Engineer: Which surface of the target does the binder cover?

Analyst: A face of strands with neighboring loops and a helical edge, on immunity protein 8 of a polymorphic toxin system from Actinomycetes, possibly a single domain of it. The binder is an 89-residue minibinder. Every structure and binding effect here is computed, not measured.

Engineer: The target sequence is: MINGGRAALKSLDLDPDPSTLPGDPSEFALIARMIVGPPDSPGEESFDVTVCSPEWLAKTCREVGGIYNARHHVVVRVEDFDVRKLRAWLAARVNEVEADTWSEIGERLGRVGYWEFEDYRT

The starting binder, our first reference, is: MSLKDIHLRRAKFYLDRAEKRLEKMAEEGKPSGSGPSPEELMEKFESRFKEYTEIEEAANSGSIDDMEKFEKKIDKLLIEMKELLKELQ

Backbone model:
């Protein structure tokens, strides 16, 4: 495989487990943790997103004073939340990333998720 | 789950990743000639873990009740964890 190439989603973990969420929470949030790397090698880097309802986002925005940077948030209506659909959607976002170097792949994946080198470098 | 919970869970996840890399380093005998020694890395991990515990306790007890103050503390920890994880690669 070339040094760059294509990103592959190696694993997805949802925290907390969606089965433990209250039965009718209009305000829900969870972390979707992704391990990403080249398809043919054991390389791994972590990316995560906050998956949340519109109501959760509105509440959070109010709590922080009315302006909230929702970068790396994926908004899903509670009634449409489906783990298999979410997994497929995230995998597609990861799989569509190609670049000449792994560093470039990581930067582009940072548009999707919270990359371990992202915000704290700048 | 609250915004504070999200921050704490992210920091805890980074601690868990660092711990696993330290365990792997101990098992494989990784040379220390090009960077911090395994002992220095363990000391940094323990310091970050202590810092995490203090922030978590303060948030849960209400002694940090200002979201801005909490975010400053947790962001500093996350930066420190990012640096540690990089050294452990």
């Amino acid at each position: 495989m070339i040094n760059g190439g294509r990103a592959a989603l190696k694993s997805l973990d949802l925290d907390p487990d969606p089965s433990t969420l209250p039965g009718d929470p209009s305000e829900f949030a969870l972390i979707a943790r992704m391990i990403v790397g080249p398809p043919d090698s054991p390389g791994e880097e972590s990316f995560d997103v906050t998956v949340c309802s519109p109501e959760w986002l509105a509440k959070t925005c109010r709590e922080v004073g009315g302006i909230y940077n929702a970068r790396h948030h994926v908004v899903v209506r509670v009634e449409d939340f489906d783990v298999r659909k979410l997994r497929a959607w995230l995998a597609a976002r990861v799989n569509e990333v190609e670049a000449d170097t792994w560093s470039e792949i990581g930067e582009r994946l940072g548009r999707v998720g919270y990359w371990e080198f992202e915000d704290y470098r700048t | 789950m609250s915004l504070k919970d999200i921050h704490l869970r992210r920091a805890k996840f980074y601690l868990d990743r660092a711990e696993k890399r330290l365990e792997k380093m101990a098992e494989e005998g990784k040379p220390s000639g090009s960077g911090p020694s395994p002992e220095e890395l363990m000391e940094k991990f323990e310091s970050r873990f202590k810092e995490y515990t203090e922030i978590e306790e303060a948030a849960n007890s209400g002694s940090i009740d200002d979201m801005e103050k909490f975010e400053k503390k947790i962001d500093k920890l996350l930066i420190e964890m990012k640096e540690l994880l990089k050294e452990l690669q």

Would the S2N variant bind better or worse than the reference?

Analyst: Neither; it is predicted to bind about the same. Serine and asparagine both only graze target Trp56 from the binder's opening loop, so the reference stays.

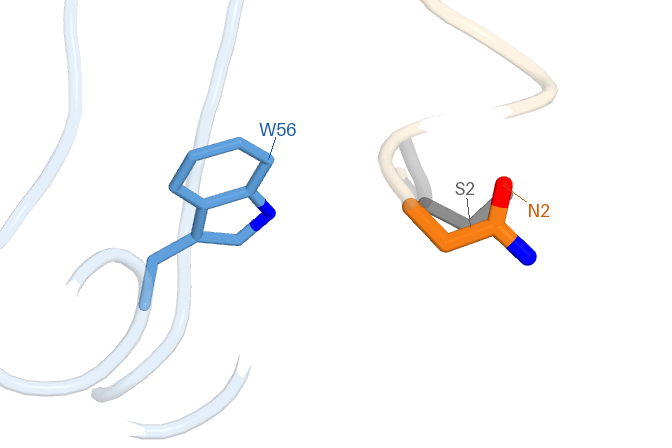
S2N near target Trp56, with the old side chain gray, the new one orange and target residues blue. Throughout, dashed lines are the polar contacts of just the one model drawn; only those that persist from model to model count as bonds in the text.

Engineer: In which direction does R10G push binding?

Analyst: Sharply downward, in the prediction. Arg10, on the binder's first helix, forms a salt bridge with target Asp48 and rests against Tyr114. Glycine keeps neither contact, and probably also makes the helix floppier.

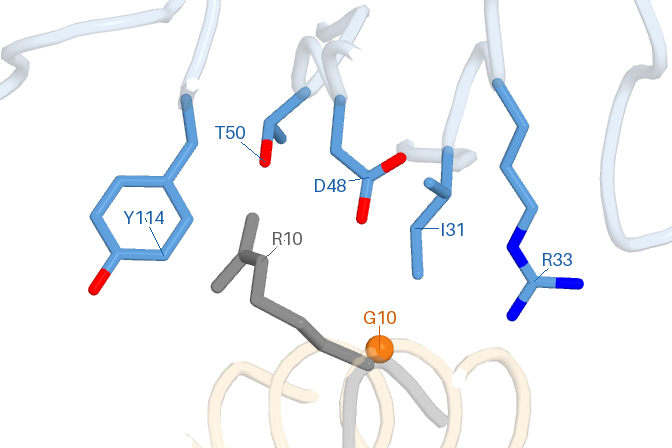
R10G with target Ile31, Asp48 and Tyr114.

Engineer: Does R9H/Y14H improve binding?

Analyst: No, predicted binding is worse. On the first helix, Arg9's salt bridge to target Asp15 becomes a hydrogen bond, and its backbone hydrogen bond with target Arg33 disappears. His14 loses tyrosine's faint contacts. Either substitution could be responsible.

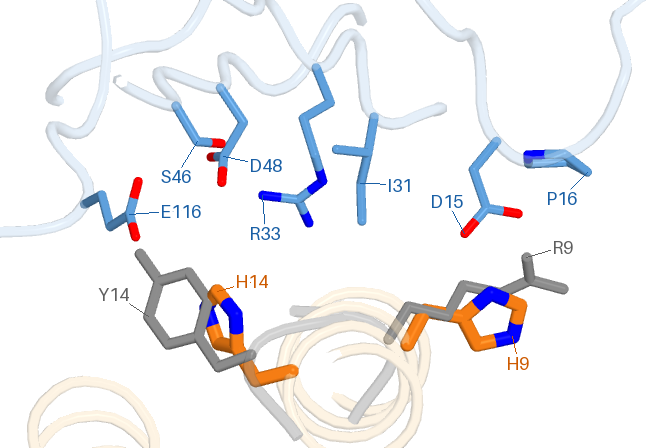
R9H/Y14H with target Asp15, Arg33 and Asp48.

Engineer: Would ordering R9W/K82L give me a better binder?

Analyst: No, a much worse one is expected. Tryptophan cannot replace Arg9's charge pairing, and leucine replaces a third-helix lysine lying against target Glu116 and Phe117. The variant has no reliable modelled placement, so its contacts cannot explain the drop.

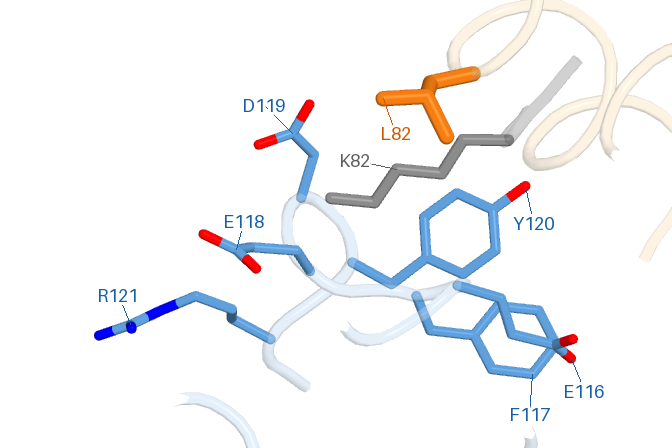
K82L with target Glu116 and Phe117.

Engineer: Would M1R/R21Y bind better or worse?

Analyst: Far worse, by prediction. Binder Met1 nestles against target Pro16 and Leu30, while Arg21 only skims target Glu44. A charge may suit that nonpolar patch poorly, but both changes come together and the binding position is uncertain.

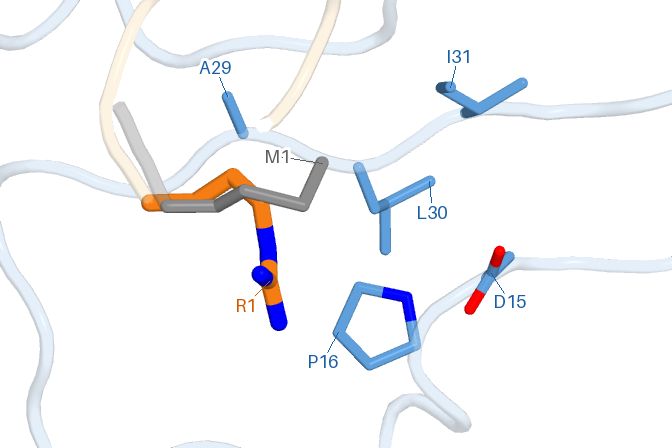
M1R with target Pro16 and Leu30.

Engineer: Which way does L78T move binding?

Analyst: Nowhere; computed binding stays put. Leu78, on the third helix, has no consistent target contact, and threonine merely brushes target Tyr114. The starting design remains the reference.

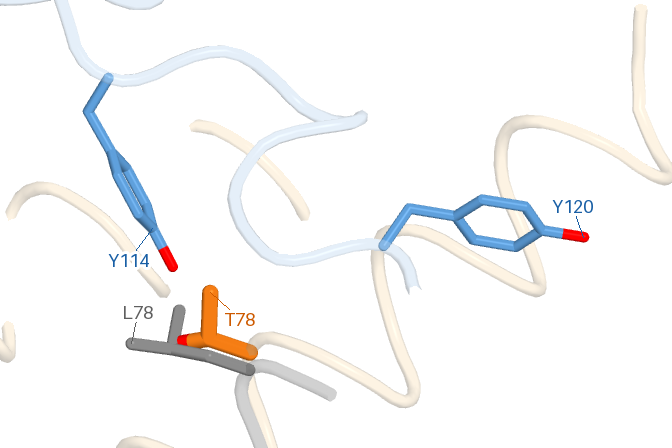
L78T with target Tyr114 and Tyr120.

Engineer: Does R9Q/L78Q improve binding?

Analyst: No, it is predicted to weaken it. Gln9 hydrogen-bonds to target Asp15 but loses the salt bridge, while position 78 has no lasting contact before or after. As with histidine, a neutral partner seems a poor replacement for arginine, though neither variant isolates that effect.

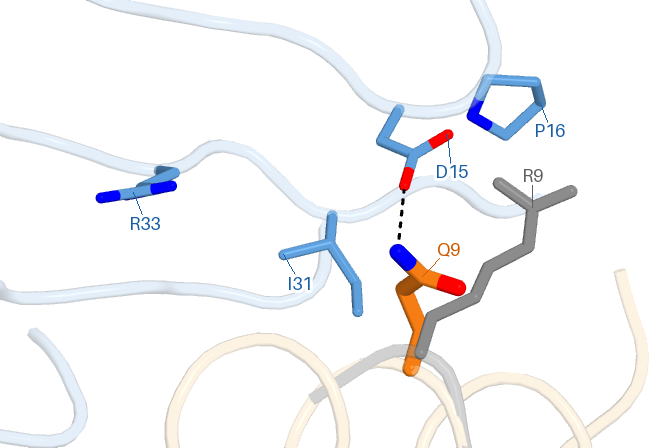
R9Q with target Asp15 and Arg33.

Engineer: Would I6T/D75A get me a better binder?

Analyst: No, a worse one in the model. Ile6, on the first helix, touches target Ile31 and Trp56; the smaller, polar threonine keeps only Ile31. Position 75 stays clear of the target, yet binder Lys82 and Lys86 lose contacts too, so the cause is unresolved.

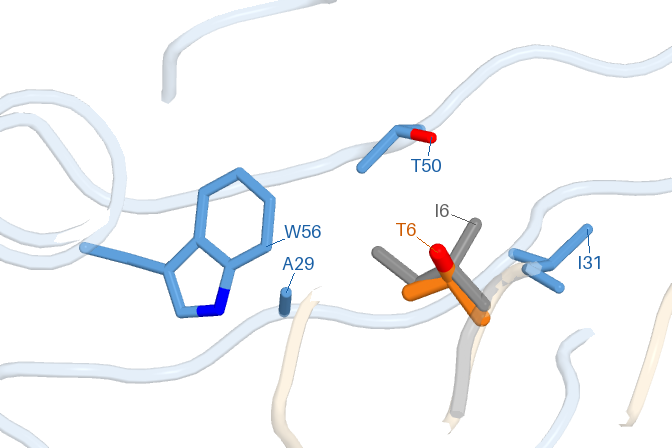
I6T with target Ile31 and Trp56.

Engineer: Would Y14R bind better or worse?

Analyst: Better than the reference, the model predicts. Tyr14 hardly reaches the target, whereas arginine forms a salt bridge with target Asp48 and lies along Glu116. A long, positive side chain plausibly suits these two acids. This variant becomes the reference.

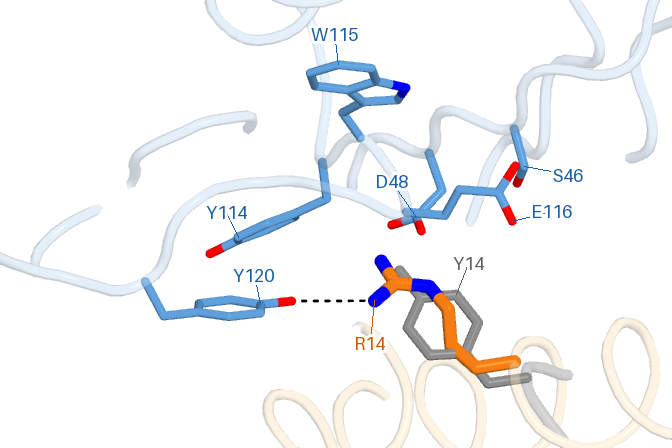
Y14R with target Asp48 and Glu116.

Engineer: In which direction does K86Y/Q89R push binding?

Analyst: Upward, as computed. On the third helix, Lys86 touches only target Phe117, while tyrosine's broad ring also meets Tyr120 and Thr122. At the binder's tail, Gln89's contact with Phe117 gives way to an arginine salt bridge with target Glu45. Either may help, and both join the reference.

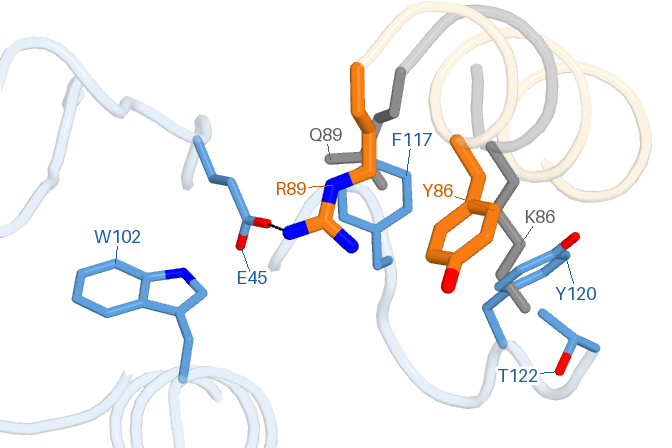
K86Y/Q89R with target Glu45, Phe117, Tyr120 and Thr122.

Engineer: Does F13L improve binding?

Analyst: No, modelled binding gets worse. Phe13, on the first helix, covers target Arg33 and Ser46; leucine keeps only Arg33. A flat aromatic ring may be the better partner for arginine's planar charged group.

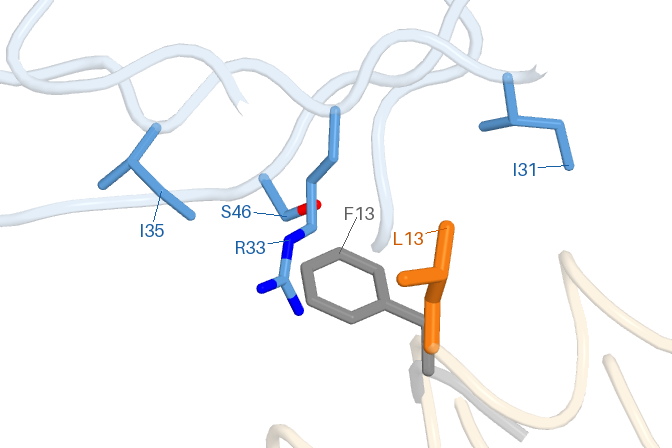
F13L with target Arg33 and Ser46.

Engineer: Would ordering R14Y/L78I give me a better binder?

Analyst: No, a worse one is predicted. Tyr14 still touches target Glu116 but gives up the Asp48 salt bridge, reversing the earlier gain. Ile78 also loses the contact that leucine now makes with target Tyr114, which may add to the cost.

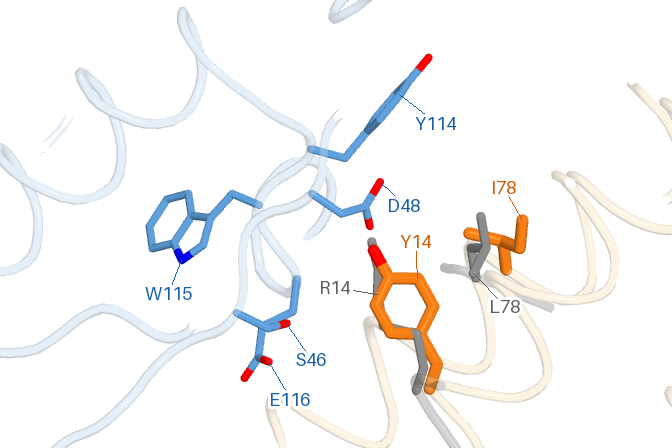
R14Y/L78I with target Asp48, Tyr114 and Glu116.

Engineer: Would R14K/K82Y bind better or worse?

Analyst: Much worse, the prediction says. Lys14 keeps the charge but trades the bridge to target Asp48 for a hydrogen bond to Glu116's backbone. Tyr82 meets target Phe117 and Tyr120 but loses lysine's hydrogen bond to the Glu118 backbone. Binder Leu85 and Tyr86 also shed contacts, suggesting a wider disturbance.

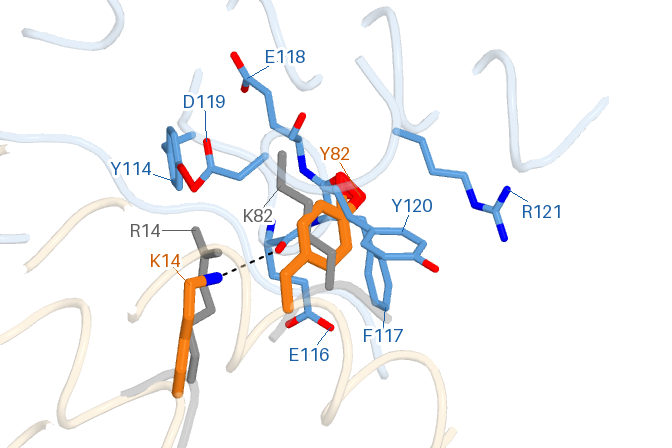
R14K/K82Y with target Glu116, Phe117, Glu118 and Tyr120.

Engineer: Which way does M1W move binding?

Analyst: Steeply downward in the model. Tryptophan retains the backbone hydrogen bond to target Trp56 and the Pro16 contact, but leaves Leu30 for Asp15. Binder Arg9 stops packing against Asp15 and sits near the like-charged target Arg33. The bulky ring appears to crowd its neighbor.

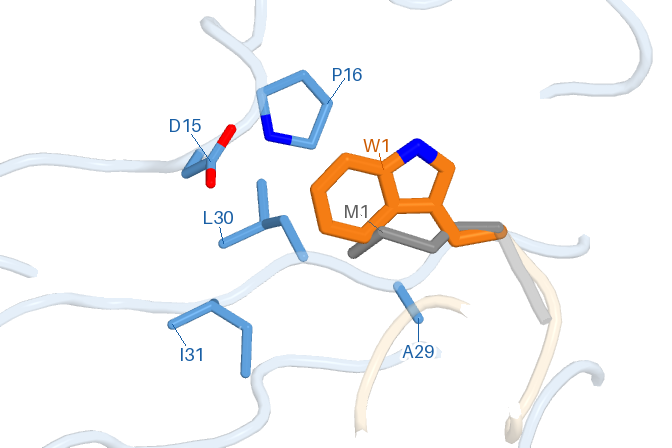
M1W with target Asp15, Pro16 and Leu30.

Engineer: Does I6V/F13L improve binding?

Analyst: No, it lowers predicted binding. Val6 keeps target Thr50 and Trp56 but loses Ile31, and Leu13 holds Arg33 while exchanging Ser46 for Asp48. F13L is unfavorable alone, so valine need not be the cause.

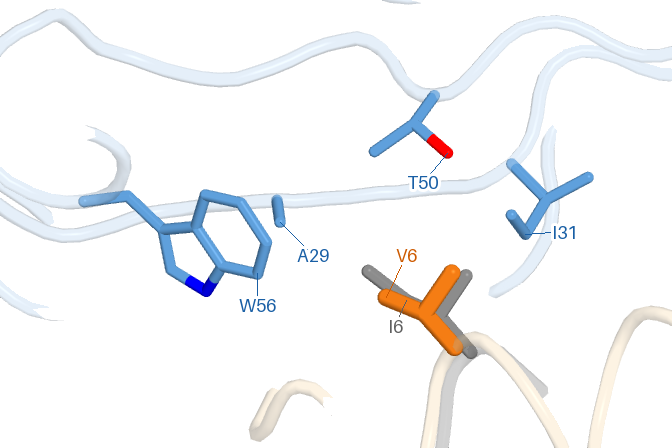
I6V with target Ile31, Thr50 and Trp56.

Engineer: Would R10M/L78F get me a better binder?

Analyst: Yes, a better one is expected. Met10 gives up the salt bridge with target Asp48 and the Tyr114 contact, instead lying against Ile31 and Asp48. Phe78 meets Tyr114, as leucine does. Binder Arg14 also reaches Tyr114 but loses its own Asp48 bridge. Improved nonpolar packing may outweigh the lost charge pairs, though neither substitution can be credited alone. Both enter the reference.

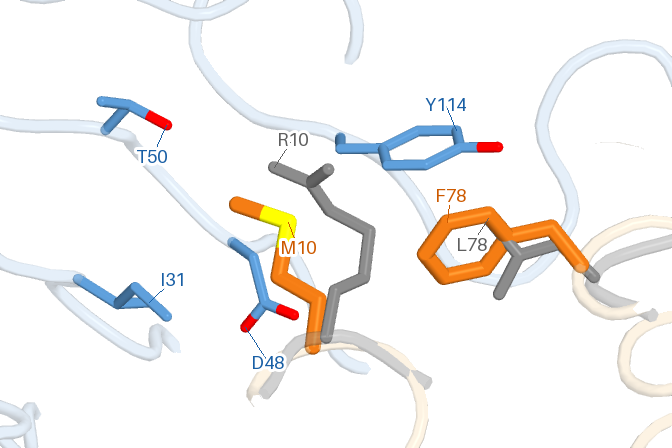
R10M/L78F with target Ile31, Asp48 and Tyr114.

Engineer: On this reference, would I6V/F13L bind better or worse?

Analyst: Worse, according to the model. Val6 loses target Ile31, while Leu13 picks it up and adds a backbone hydrogen bond with Arg33. Binder Arg14 regains its bridge to target Asp48 but approaches the positive Arg33. These mixed changes give no clear explanation.

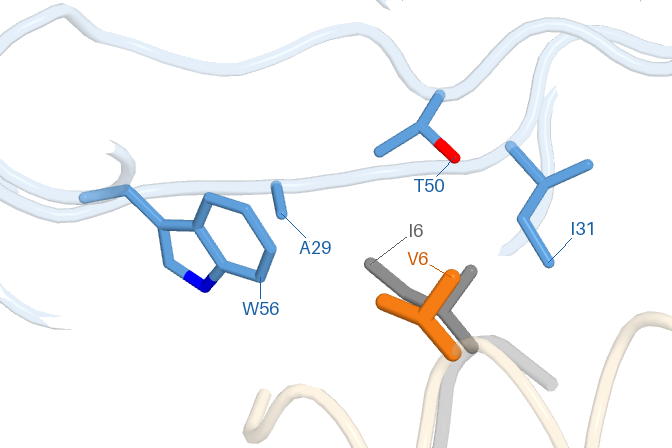
I6V with target Ile31 and Trp56.

Engineer: In which direction does F13L/M67L push binding?

Analyst: Downward, by prediction. Leu13 again touches target Ile31 and Arg33, and third-helix Leu67 settles against target Val64, which methionine only grazes. However, binder Met1 loses target Leu30 and Ile31, and Ile6 loses Trp56. Every variant with Leu13 fares worse, pointing to the missing ring.

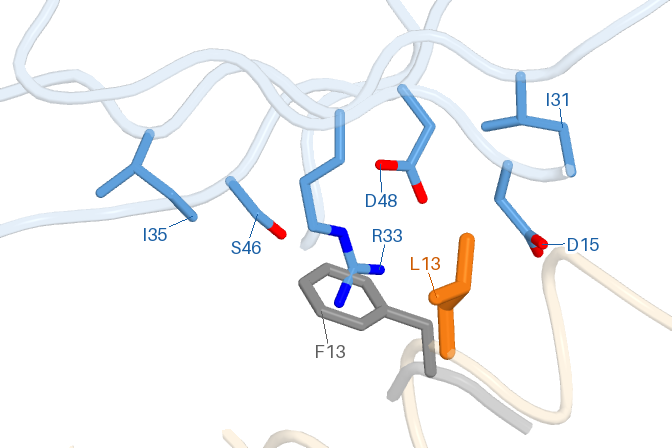
F13L with target Ile31 and Arg33.

Engineer: Does I6V alone improve binding?

Analyst: No, it is computed to be roughly neutral. Valine keeps target Ile31 and loses Trp56, while binder Arg9 gains target Pro16. That tolerance suggests F13L drives the losses when the two are paired. The reference keeps Ile6.

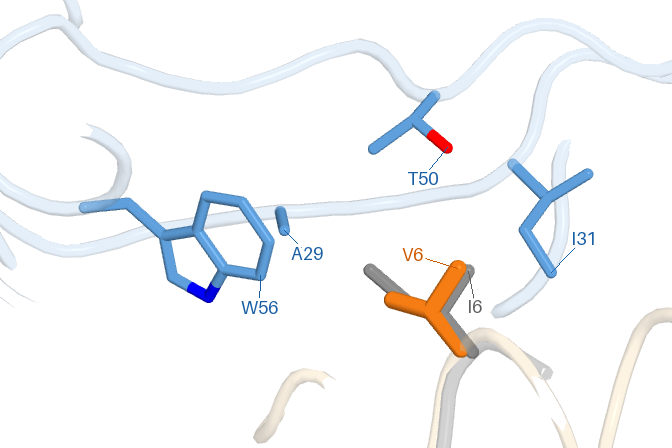
I6V with target Ala29, Ile31 and Trp56.

Engineer: Which design comes out best overall?

Analyst: The one carrying R10M/Y14R/L78F/K86Y/Q89R. It is predicted to bind far better than the start, with a confidently modelled interface.

Its sequence is: MSLKDIHLRMAKFRLDRAEKRLEKMAEEGKPSGSGPSPEELMEKFESRFKEYTEIEEAANSGSIDDMEKFEKKIDKLFIEMKELLYELR

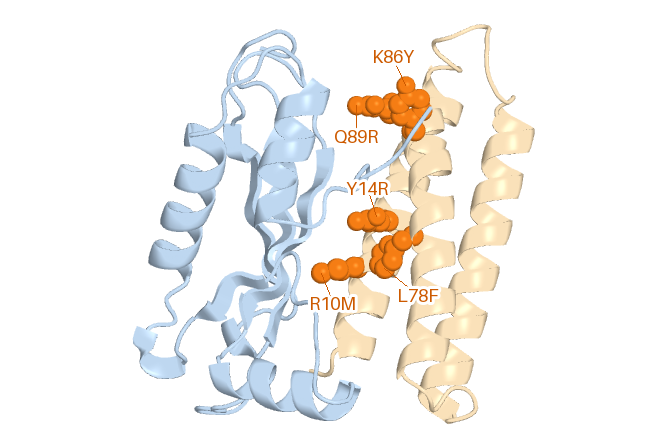
The final complex, with the target pale blue, the binder pale orange and side chains that differ from the start as orange spheres.

Engineer: What does this target want from a binder?

Analyst: The predictions favor nonpolar side chains at the binder's beginning: Met1 against target Pro16, Leu30 and Ile31, Leu3 (never varied) against Trp56, Thr60 and Tyr68, and isoleucine or valine at position 6. Along the first helix, they favor Arg9 opposite target Asp15, aromatic Phe13 on Arg33, and Arg14 beside Tyr114 and Glu116. Position 10 seems to need a substantial side chain more than a charge, since methionine does well when paired with Phe78 on target Tyr114.

At the other end, they favor Lys82 reaching the backbone of target Glu118, Tyr86 across Phe117, Tyr120 and Thr122, and Arg89 paired with Glu45. They disfavor tryptophan at binder position 1, glycine at 10 and leucine at 13. Replacing Arg9, Arg14 or Lys82 also looks risky, although each such variant carries a second substitution.